Biochemist: The target is a W2 domain-containing protein from Mortierellaceae: MAREIKTRSKLLKRFVTTEKHQRALLGGFERAIVESKTLMQKAPLILKAFYDNDIVDEEVILKWGEKPTKKYVSRESAKDVRTRVEPFLRWLAEAEEDSDEDSDEE

The starting nanobody, numbered sequentially along its chain, is: QVQLVETGGGLVQAGGSLRLSCATSGFISGDDIMGWYRQAPGKERELVASIDSLDVTKYADSVKGRFTISRDNAKNTISLEMNSLKPDDTAVYYCNIRNIFNPRKNNWGQGTQVTVSS

Backbone model:
């Protein structure tokens, strides 16, 4: 799954264009990783792939991280997901403070 | 604490091949990067190849097309297949695991010598 995200990022960007679509993608991500211990372990990198390939905007990811809800999975599972990806969320917030990410990626 | 043990080094003629293996123990996080570094006498340690849990790889320009990194979670191993070896590839090769988001998590093996004779 994660390898497919990198390979198919241009196709995903065609279908995931609005903030509403991006939030729905993150909801599907929650359901997928809660059902798989293997995907849960990789969750921070999967989320980073969404960011690195411009599939989901930084602001959407950070807002999603702050607010576990029971829309897609149980509230307990939603909290577990945010706990697991917290190293990435912290890293993402710190990168914004230090530099413009568009400039630094070159 | 993750422990890393490299094997597979040795002496080989230029143009030859070697396969390095790194046995890993302890917990490997899904946000760790695994890699191979090398250090020739009098030189700084340099990245040779890395692979993450999503199988995204990076290679030093000097080894692209000749070396292949892979991992096997079932065997807890990280491998480096080295083809078309050159004398300039002579170095001690180290296995490494580090965390992408936490620079304090950084683990090294003891190294294995690779010597490429002309």
């Amino acid at each position: 799954m994660a390898r497919e995200i990198k390979t198919r990022s241009k196709l995903l960007k065609r279908f995931v264009t609005t903030e509403k679509h991006q939030r729905a993608l993150l909801g599907g991500f929650e359901r997928a990783i809660v059902e798989s211990k293997t995907l849960m372990q990789k969750a921070p990198l999967i989320l980073k792939a969404f960011y690195d390939n411009d599939i989901v905007d930084e602001e959407v990811i950070l807002k999603w991280g702050e607010k576990p809800t029971k829309k897609y999975v149980s509230r307990e599972s939603a909290k577990d997901v945010r706990t697991r990806v917290e190293p990435f969320l912290r890293w993402l917030a710190e990168a914004e403070e230090d530099s413009d990410e568009d400039s630094d990626e070159e | 604490q993750v422990q890393l043990v490299e094997t597979g080094g040795g002496l080989v003629q230029a143009g030859g091949s070697l396969r390095l293996s790194c046995a890993t123990s302890g917990f490997i996080s899904g946000d760790d990067i695994m890699g191979w570094y090398r250090q020739a006498p009098g030189k700084e340690r340099e990245l040779v190849a890395s692979i993450d849990s999503l199988d995204v790889t990076k290679y030093a320009d000097s080894v692209k097309g000749r070396f292949t990194i892979s991992r096997d979670n079932a065997k807890n191993t990280i491998s480096l297949e080295m083809n078309s070896l050159k004398p300039d590839d002579t170095a001690v090769y180290y296995c490494n695991i580090r965390n992408i988001f936490n620079p304090r998590k950084n683990n090294w093996g003891q190294g294995t010598q690779v010597t490429v004779s002309s």

Structural biologist: All the structures and binding effects here come from computation rather than measurement.

Biochemist: The first trial makes two swaps in the nanobody's CDR1 loop, Gly30Asp and Asp31Arg. What happens?

Structural biologist: Predicted binding is greatly reduced. Originally, Gly30 only grazes the target, while Asp31 rests against the target's Pro44 and forms a salt bridge with its Arg84. The variant has no reliable placement. Putting arginine opposite arginine could turn attraction into repulsion, though the two swaps can't be judged separately. The starting design remains the template, the one we build on.

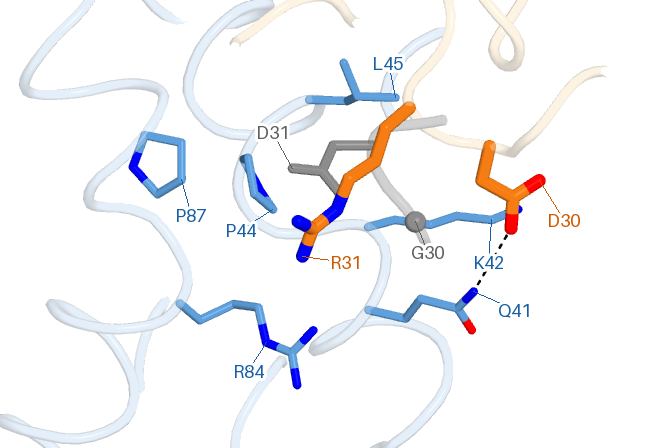
Gly30Asp and Asp31Arg near the target's Gln41, Pro44 and Arg84, with old side chains gray, new ones orange and target residues blue. Throughout, dashed lines are the polar contacts of just the one model drawn; the text counts only contacts that most of the models share.

Biochemist: What about Phe101Tyr, in CDR3?

Structural biologist: That is expected to hurt badly. Phe101 nestles among the target's Pro44, Leu45, Lys48, Pro87, Phe88 and Trp91, a largely hydrophobic patch on its helices. With tyrosine, the binder's position becomes uncertain. The added hydroxyl may lack room or a hydrogen-bonding partner, so phenylalanine stays.

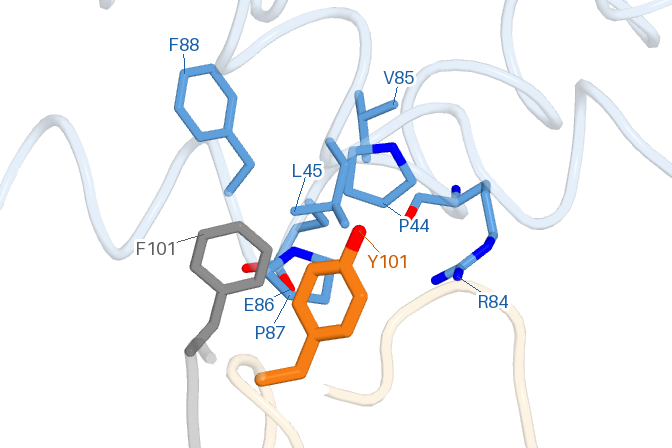
Phe101Tyr overlaid on the template's pose, near the target's Pro44, Leu45, Pro87 and Phe88.

Biochemist: And Asp31Leu together with Phe101Arg?

Structural biologist: Predicted binding drops sharply, and we keep neither swap. Leucine cannot make Asp31's salt bridge, and arginine brings a charge to Phe101's greasy site. Either might explain why no dependable complex emerges.

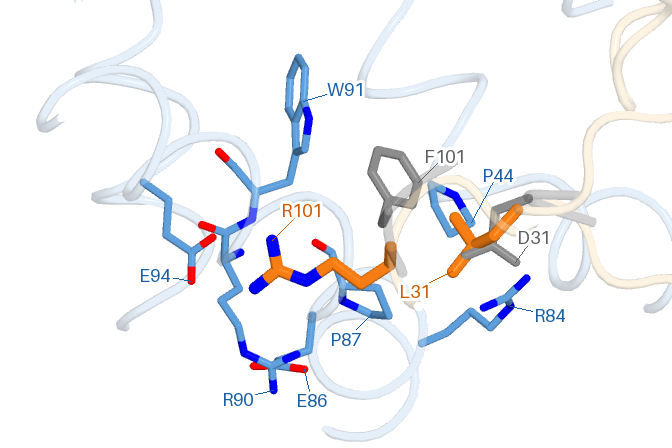
Asp31Leu and Phe101Arg overlaid on the template's pose, near the target's Pro44, Arg84, Pro87 and Trp91.

Biochemist: How does Phe101Leu fare?

Structural biologist: It is expected to hurt a great deal and is discarded. Leucine is hydrophobic too, yet the binder finds no clear seat. I infer that a smaller, branched side chain cannot replace the flat ring against the target's prolines and aromatics.

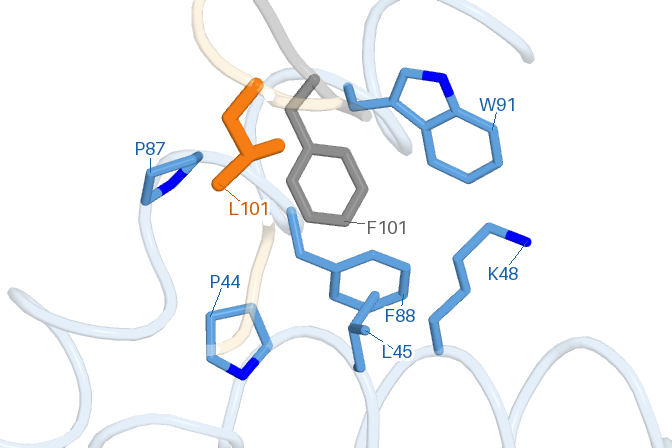
Phe101Leu overlaid on the template's pose, near the target's Pro44, Pro87, Phe88 and Trp91.

Biochemist: Next come Ile100Leu and Phe101His, neighbors in CDR3.

Structural biologist: Predicted binding is much reduced, so the template stands. There, Ile100 leans on the target's Leu45, but the variant's contacts can't be trusted. Histidine's smaller, more polar ring may suit the hydrophobic patch poorly, although reshaping position 100 could also contribute.

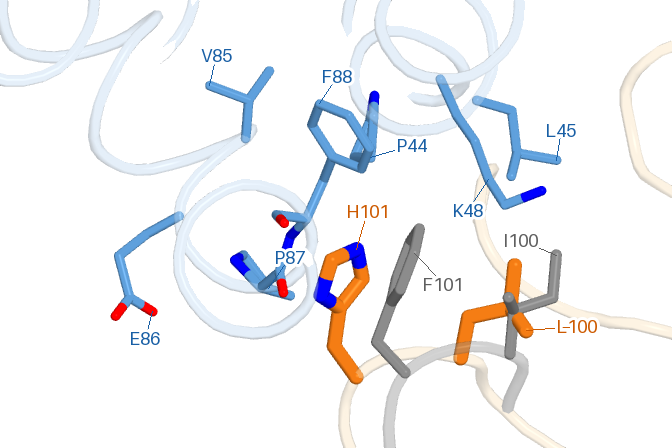
Ile100Leu and Phe101His overlaid on the template's pose, near the target's Pro44, Leu45 and Lys48.

Biochemist: What does Ser53Tyr do in CDR2?

Structural biologist: It is expected to hurt, so we leave it out. Ser53 just brushes the target's Lys42 and Leu45, and with tyrosine the arrangement is no longer well defined. A bulky ring may crowd this edge of the interface.

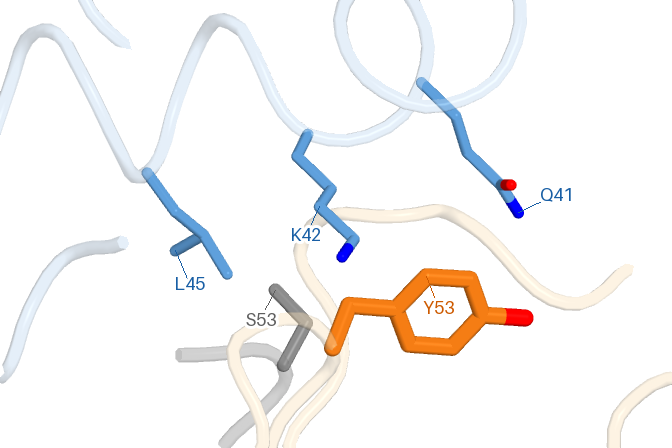
Ser53Tyr beside the target's Gln41, Lys42 and Leu45.

Biochemist: And Asp52Ser, one position earlier?

Structural biologist: Predicted binding is essentially unchanged. Asp52 lies against the target's Leu45, whereas serine scarcely reaches it, and the binder's Ile100 also loses its packing there. Those contacts and the negative charge seem dispensable, but with nothing gained the template keeps aspartate.

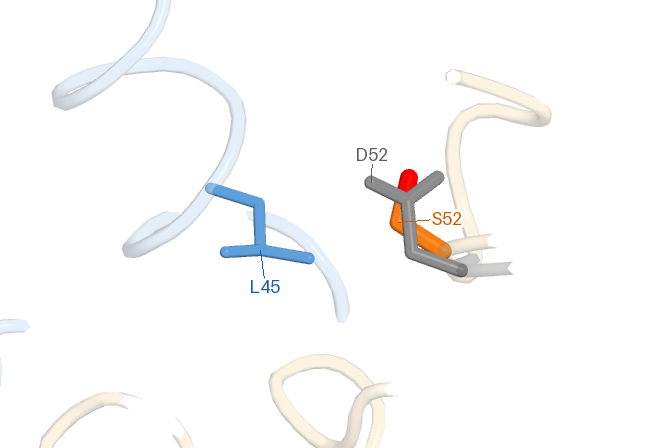
Asp52Ser beside the target's Leu45.

Biochemist: What about Gly30Thr, in CDR1?

Structural biologist: Predicted binding is improved. Glycine makes only glancing contact with the target's Gln41, Leu45 and Arg84. Threonine hydrogen-bonds to the backbone of Gln41 and to Arg84, which suggests that a small polar side chain can reach partners glycine leaves unused. This becomes the template.

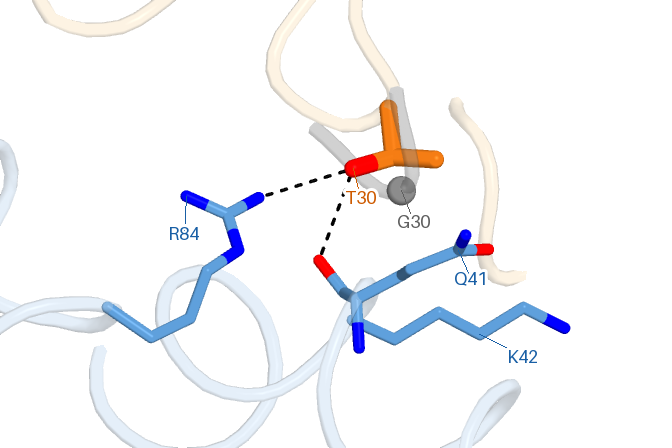
Gly30Thr with the target's Gln41, Lys42 and Arg84.

Biochemist: On that template, what does Asp31Trp do?

Structural biologist: It is expected to hurt severely, and aspartate stays. A large neutral ring replaces the salt-bridge partner of the target's Arg84, and the binder can't be placed reliably. As a lone swap, it shows that position 31 matters, presumably through charge, size or both.

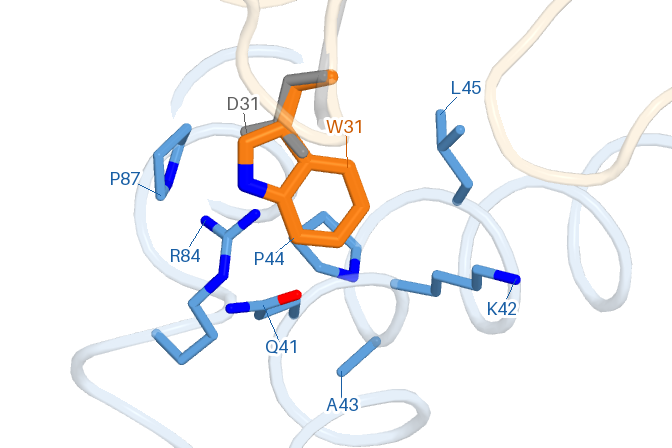
Asp31Trp overlaid on the template's pose, near the target's Gln41, Pro44 and Arg84.

Biochemist: How about Asp52Lys, in CDR2?

Structural biologist: Predicted binding is strongly reduced, so it isn't adopted. Asp52 rests on the target's Leu45, while the lysine variant has no settled position. Since serine is tolerated, losing the acid is an unlikely cause. More plausibly, a long, positive side chain is unwelcome on a face bearing the target's Lys42 and Lys48.

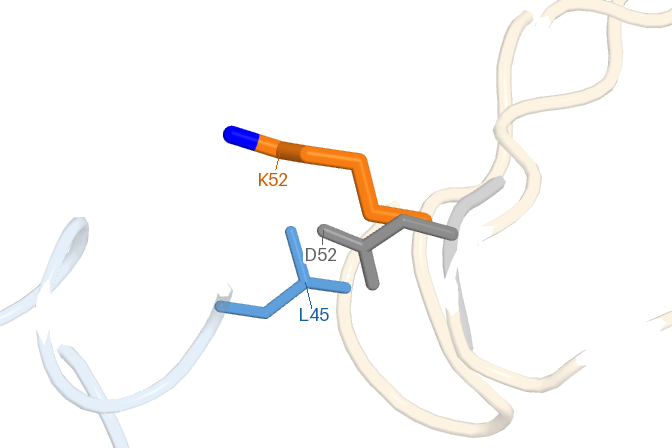
Asp52Lys overlaid on the template's pose, beside the target's Leu45.

Biochemist: The next trial combines Asp52Arg with Phe101Met.

Structural biologist: The pair is expected to hurt greatly and is set aside. It puts another long cation where Asp52 meets the target's Leu45 and removes the ring from the hydrophobic patch. No convincing complex results, and this trial can't apportion the blame.

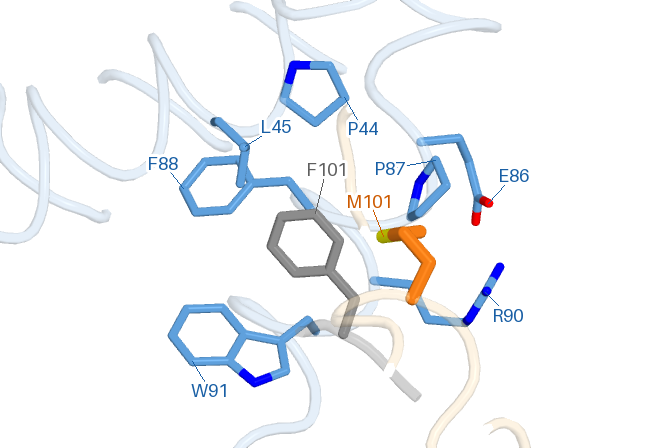
Phe101Met overlaid on the template's pose, near the target's Pro44, Leu45, Phe88 and Trp91.

Biochemist: And Arg98Ser with Phe101Asn, both in CDR3?

Structural biologist: Predicted binding falls steeply, leaving the template as it is. Arg98 has no consistent contact with the target, so small, polar asparagine in Phe101's site is the likelier reason the placement becomes uncertain. Still, Arg98 could support the loop's shape.

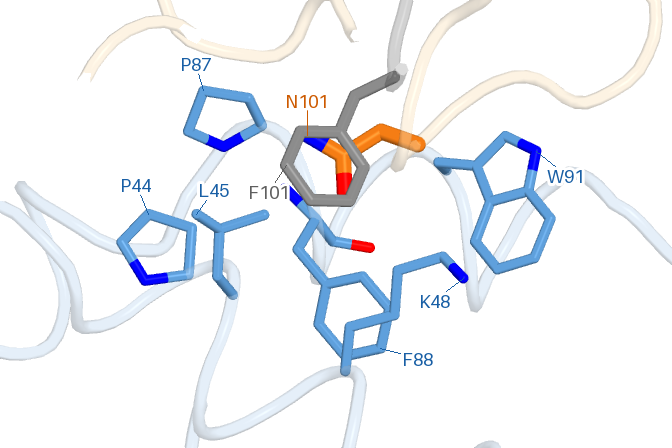
Phe101Asn among the target's Pro44, Leu45, Pro87, Phe88 and Trp91.

Biochemist: What comes of Leu54Phe, in CDR2?

Structural biologist: Predicted binding is reduced. Leucine fits against the target's Lys42, Leu45 and Ile46, while phenylalanine trades Ile46 for Gln41. The binder shifts, losing Thr30's hydrogen bond to the Gln41 backbone and Asp52's packing against Leu45. The larger ring seems to fit only by displacing the rest, so leucine stays.

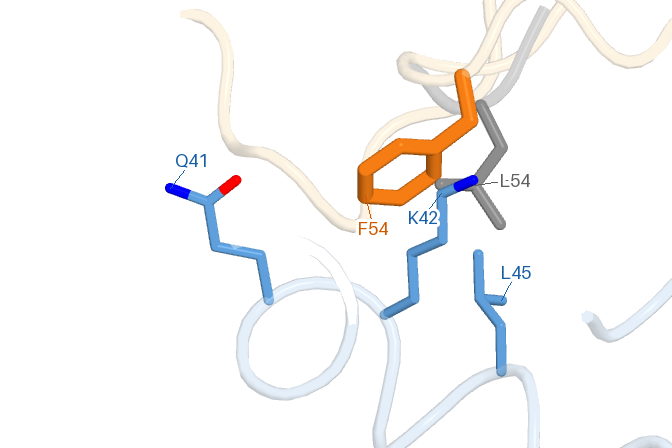
Leu54Phe near the target's Gln41, Lys42 and Leu45, with the old binder overlaid on the new pose.

Biochemist: What about Ser53Asn and Val56Ile, in the same loop?

Structural biologist: Together they are expected to help, and both enter the template. Asn53 skims the target's Lys42 and Leu45 just as serine does. Val56 sits against the target's Ala2, whereas Ile56 only lightly touches Ala2 and Ala49. The binder's Thr30 gains packing against Lys42 but loses both hydrogen bonds, and Asp52 loses its packing on Leu45. These contacts don't explain the gain, and neither swap can be credited alone.

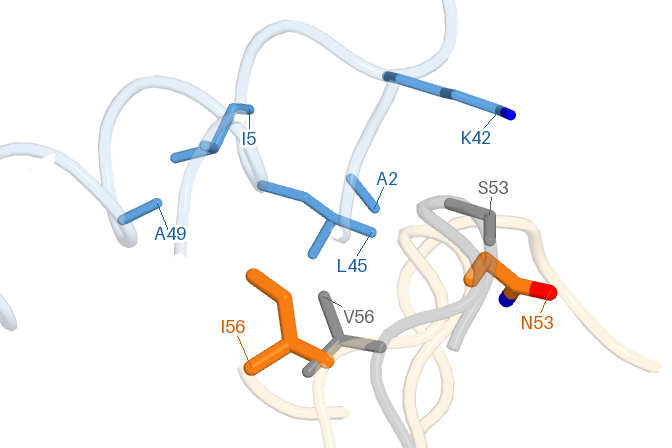
Ser53Asn and Val56Ile with the target's Ala2, Ile5, Lys42, Leu45 and Ala49.

Biochemist: How does Phe101Met do by itself?

Structural biologist: Predicted binding is far weaker, and the swap is dropped. Methionine is hydrophobic and flexible, yet the binder's orientation becomes unclear. The ring's contacts with the target's Pro87, Phe88 and Trp91 probably depend on a broad, rigid surface.

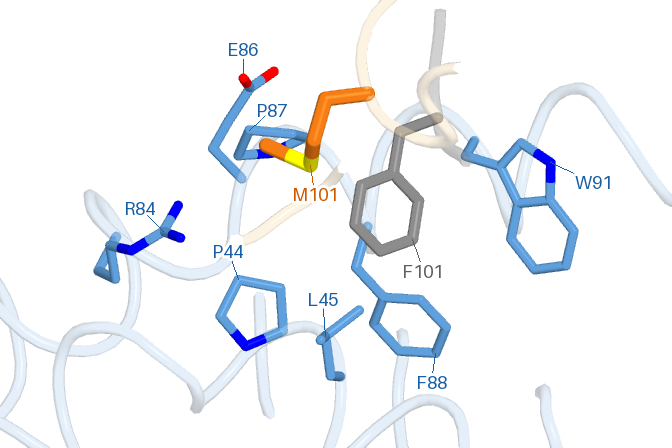
Phe101Met overlaid on the template's pose, near the target's Pro44, Pro87, Phe88 and Trp91.

Biochemist: And Asn53Thr combined with Phe101Val?

Structural biologist: That is expected to hurt heavily, so neither is kept. Asn53 is only at the fringe of the interface, whereas valine would leave much of Phe101's site empty. I suspect valine accounts for the unresolved placement, though the swaps aren't separated.

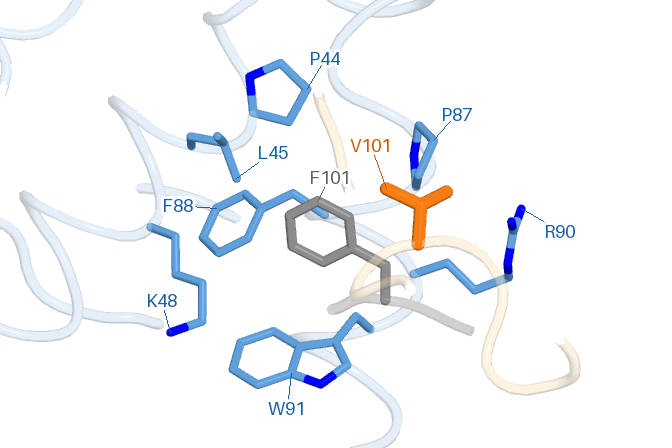
Phe101Val overlaid on the template's pose, near the target's Pro44, Leu45, Phe88 and Trp91.

Biochemist: What does Ile33Ala do in CDR1?

Structural biologist: Predicted binding is improved, and the template takes on Ala33. Neither residue makes a steady contact with the target, so contacts offer no explanation. A smaller side chain might let the binding loops settle differently, but that is conjecture.

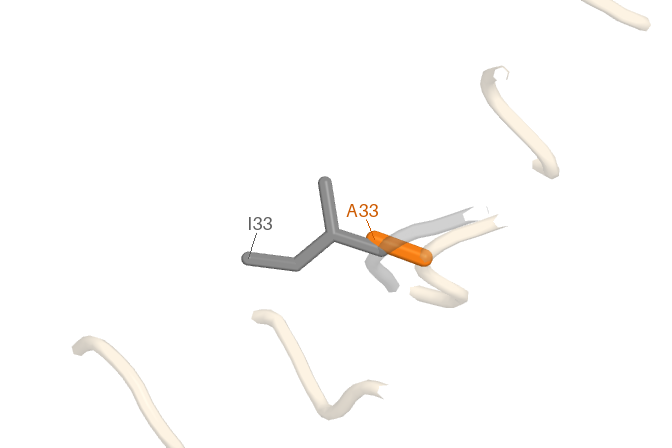
Ile33Ala, with no target residue close enough to be drawn.

Biochemist: What about Ile100Phe, in CDR3?

Structural biologist: It is expected to hurt greatly, so isoleucine stays. In this template, Ile100 lies against the target's Lys48, and with phenylalanine no trustworthy arrangement appears. A second ring may crowd that lysine or disturb how the neighboring Phe101 sits.

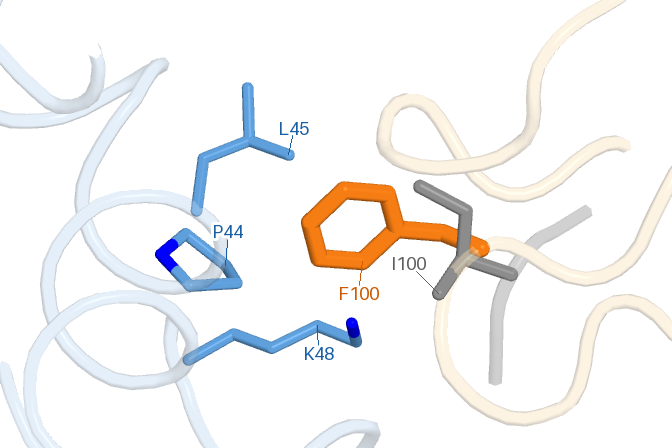
Ile100Phe near the target's Pro44, Leu45 and Lys48.

Biochemist: And Phe101Ala?

Structural biologist: Predicted binding is drastically reduced, and the template is retained. A methyl group can't span the patch from the target's Pro44 to Trp91, and the binder has no definite position. This fits the ring acting as an anchor.

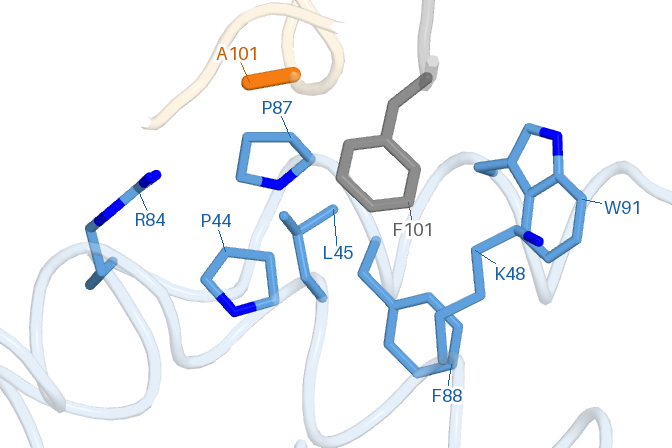
Phe101Ala overlaid on the template's pose, near the target's Pro44, Pro87, Phe88 and Trp91.

Biochemist: Which design comes out best overall?

Structural biologist: The one carrying Gly30Thr, Ile33Ala, Ser53Asn and Val56Ile. Its predicted binding is greatly improved over the start, although confidence in the modelled interface is only moderate. Its sequence is: QVQLVETGGGLVQAGGSLRLSCATSGFISTDDAMGWYRQAPGKERELVASIDNLDITKYADSVKGRFTISRDNAKNTISLEMNSLKPDDTAVYYCNIRNIFNPRKNNWGQGTQVTVSS

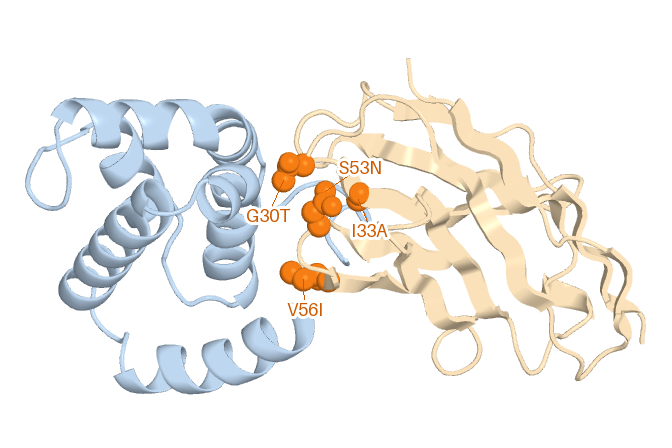
The whole final complex, with the target pale blue, the binder pale orange and side chains that differ from the start as orange spheres.

Biochemist: So what does this target want from a binder?

Structural biologist: Above all, the predictions favor phenylalanine at binder position 101, against the target's Pro44, Leu45, Lys48, Pro87, Phe88 and Trp91. Tyrosine, leucine, methionine and alanine are each expected to hurt badly on their own. Beside it, isoleucine suits position 100, against the target's Lys48.

In CDR1, they favor aspartate at 31 to pair with the target's Arg84, and threonine at 30, which ends up packing against its Gln41 and Lys42 without the earlier hydrogen bonds. Alanine is preferred to isoleucine at 33, for unclear reasons.

In CDR2, they favor leucine at 54, which in the final model contacts the target's Met1, Ile5, Lys42, Leu45 and Ile46 and makes a backbone-to-backbone hydrogen bond with Ala2. Asn53 and Ile56 are supported only as a pair, with Ile56 now resting against the target's Ala2 and Ile5.

The predictions argue against large rings at 31, 53, 54 and 100, and against lysine at 52. Positive charge near this face's lysines and arginine looks risky, though the binder's Lys58 remains close to the target's Lys48, a possible repulsion that no trial addresses.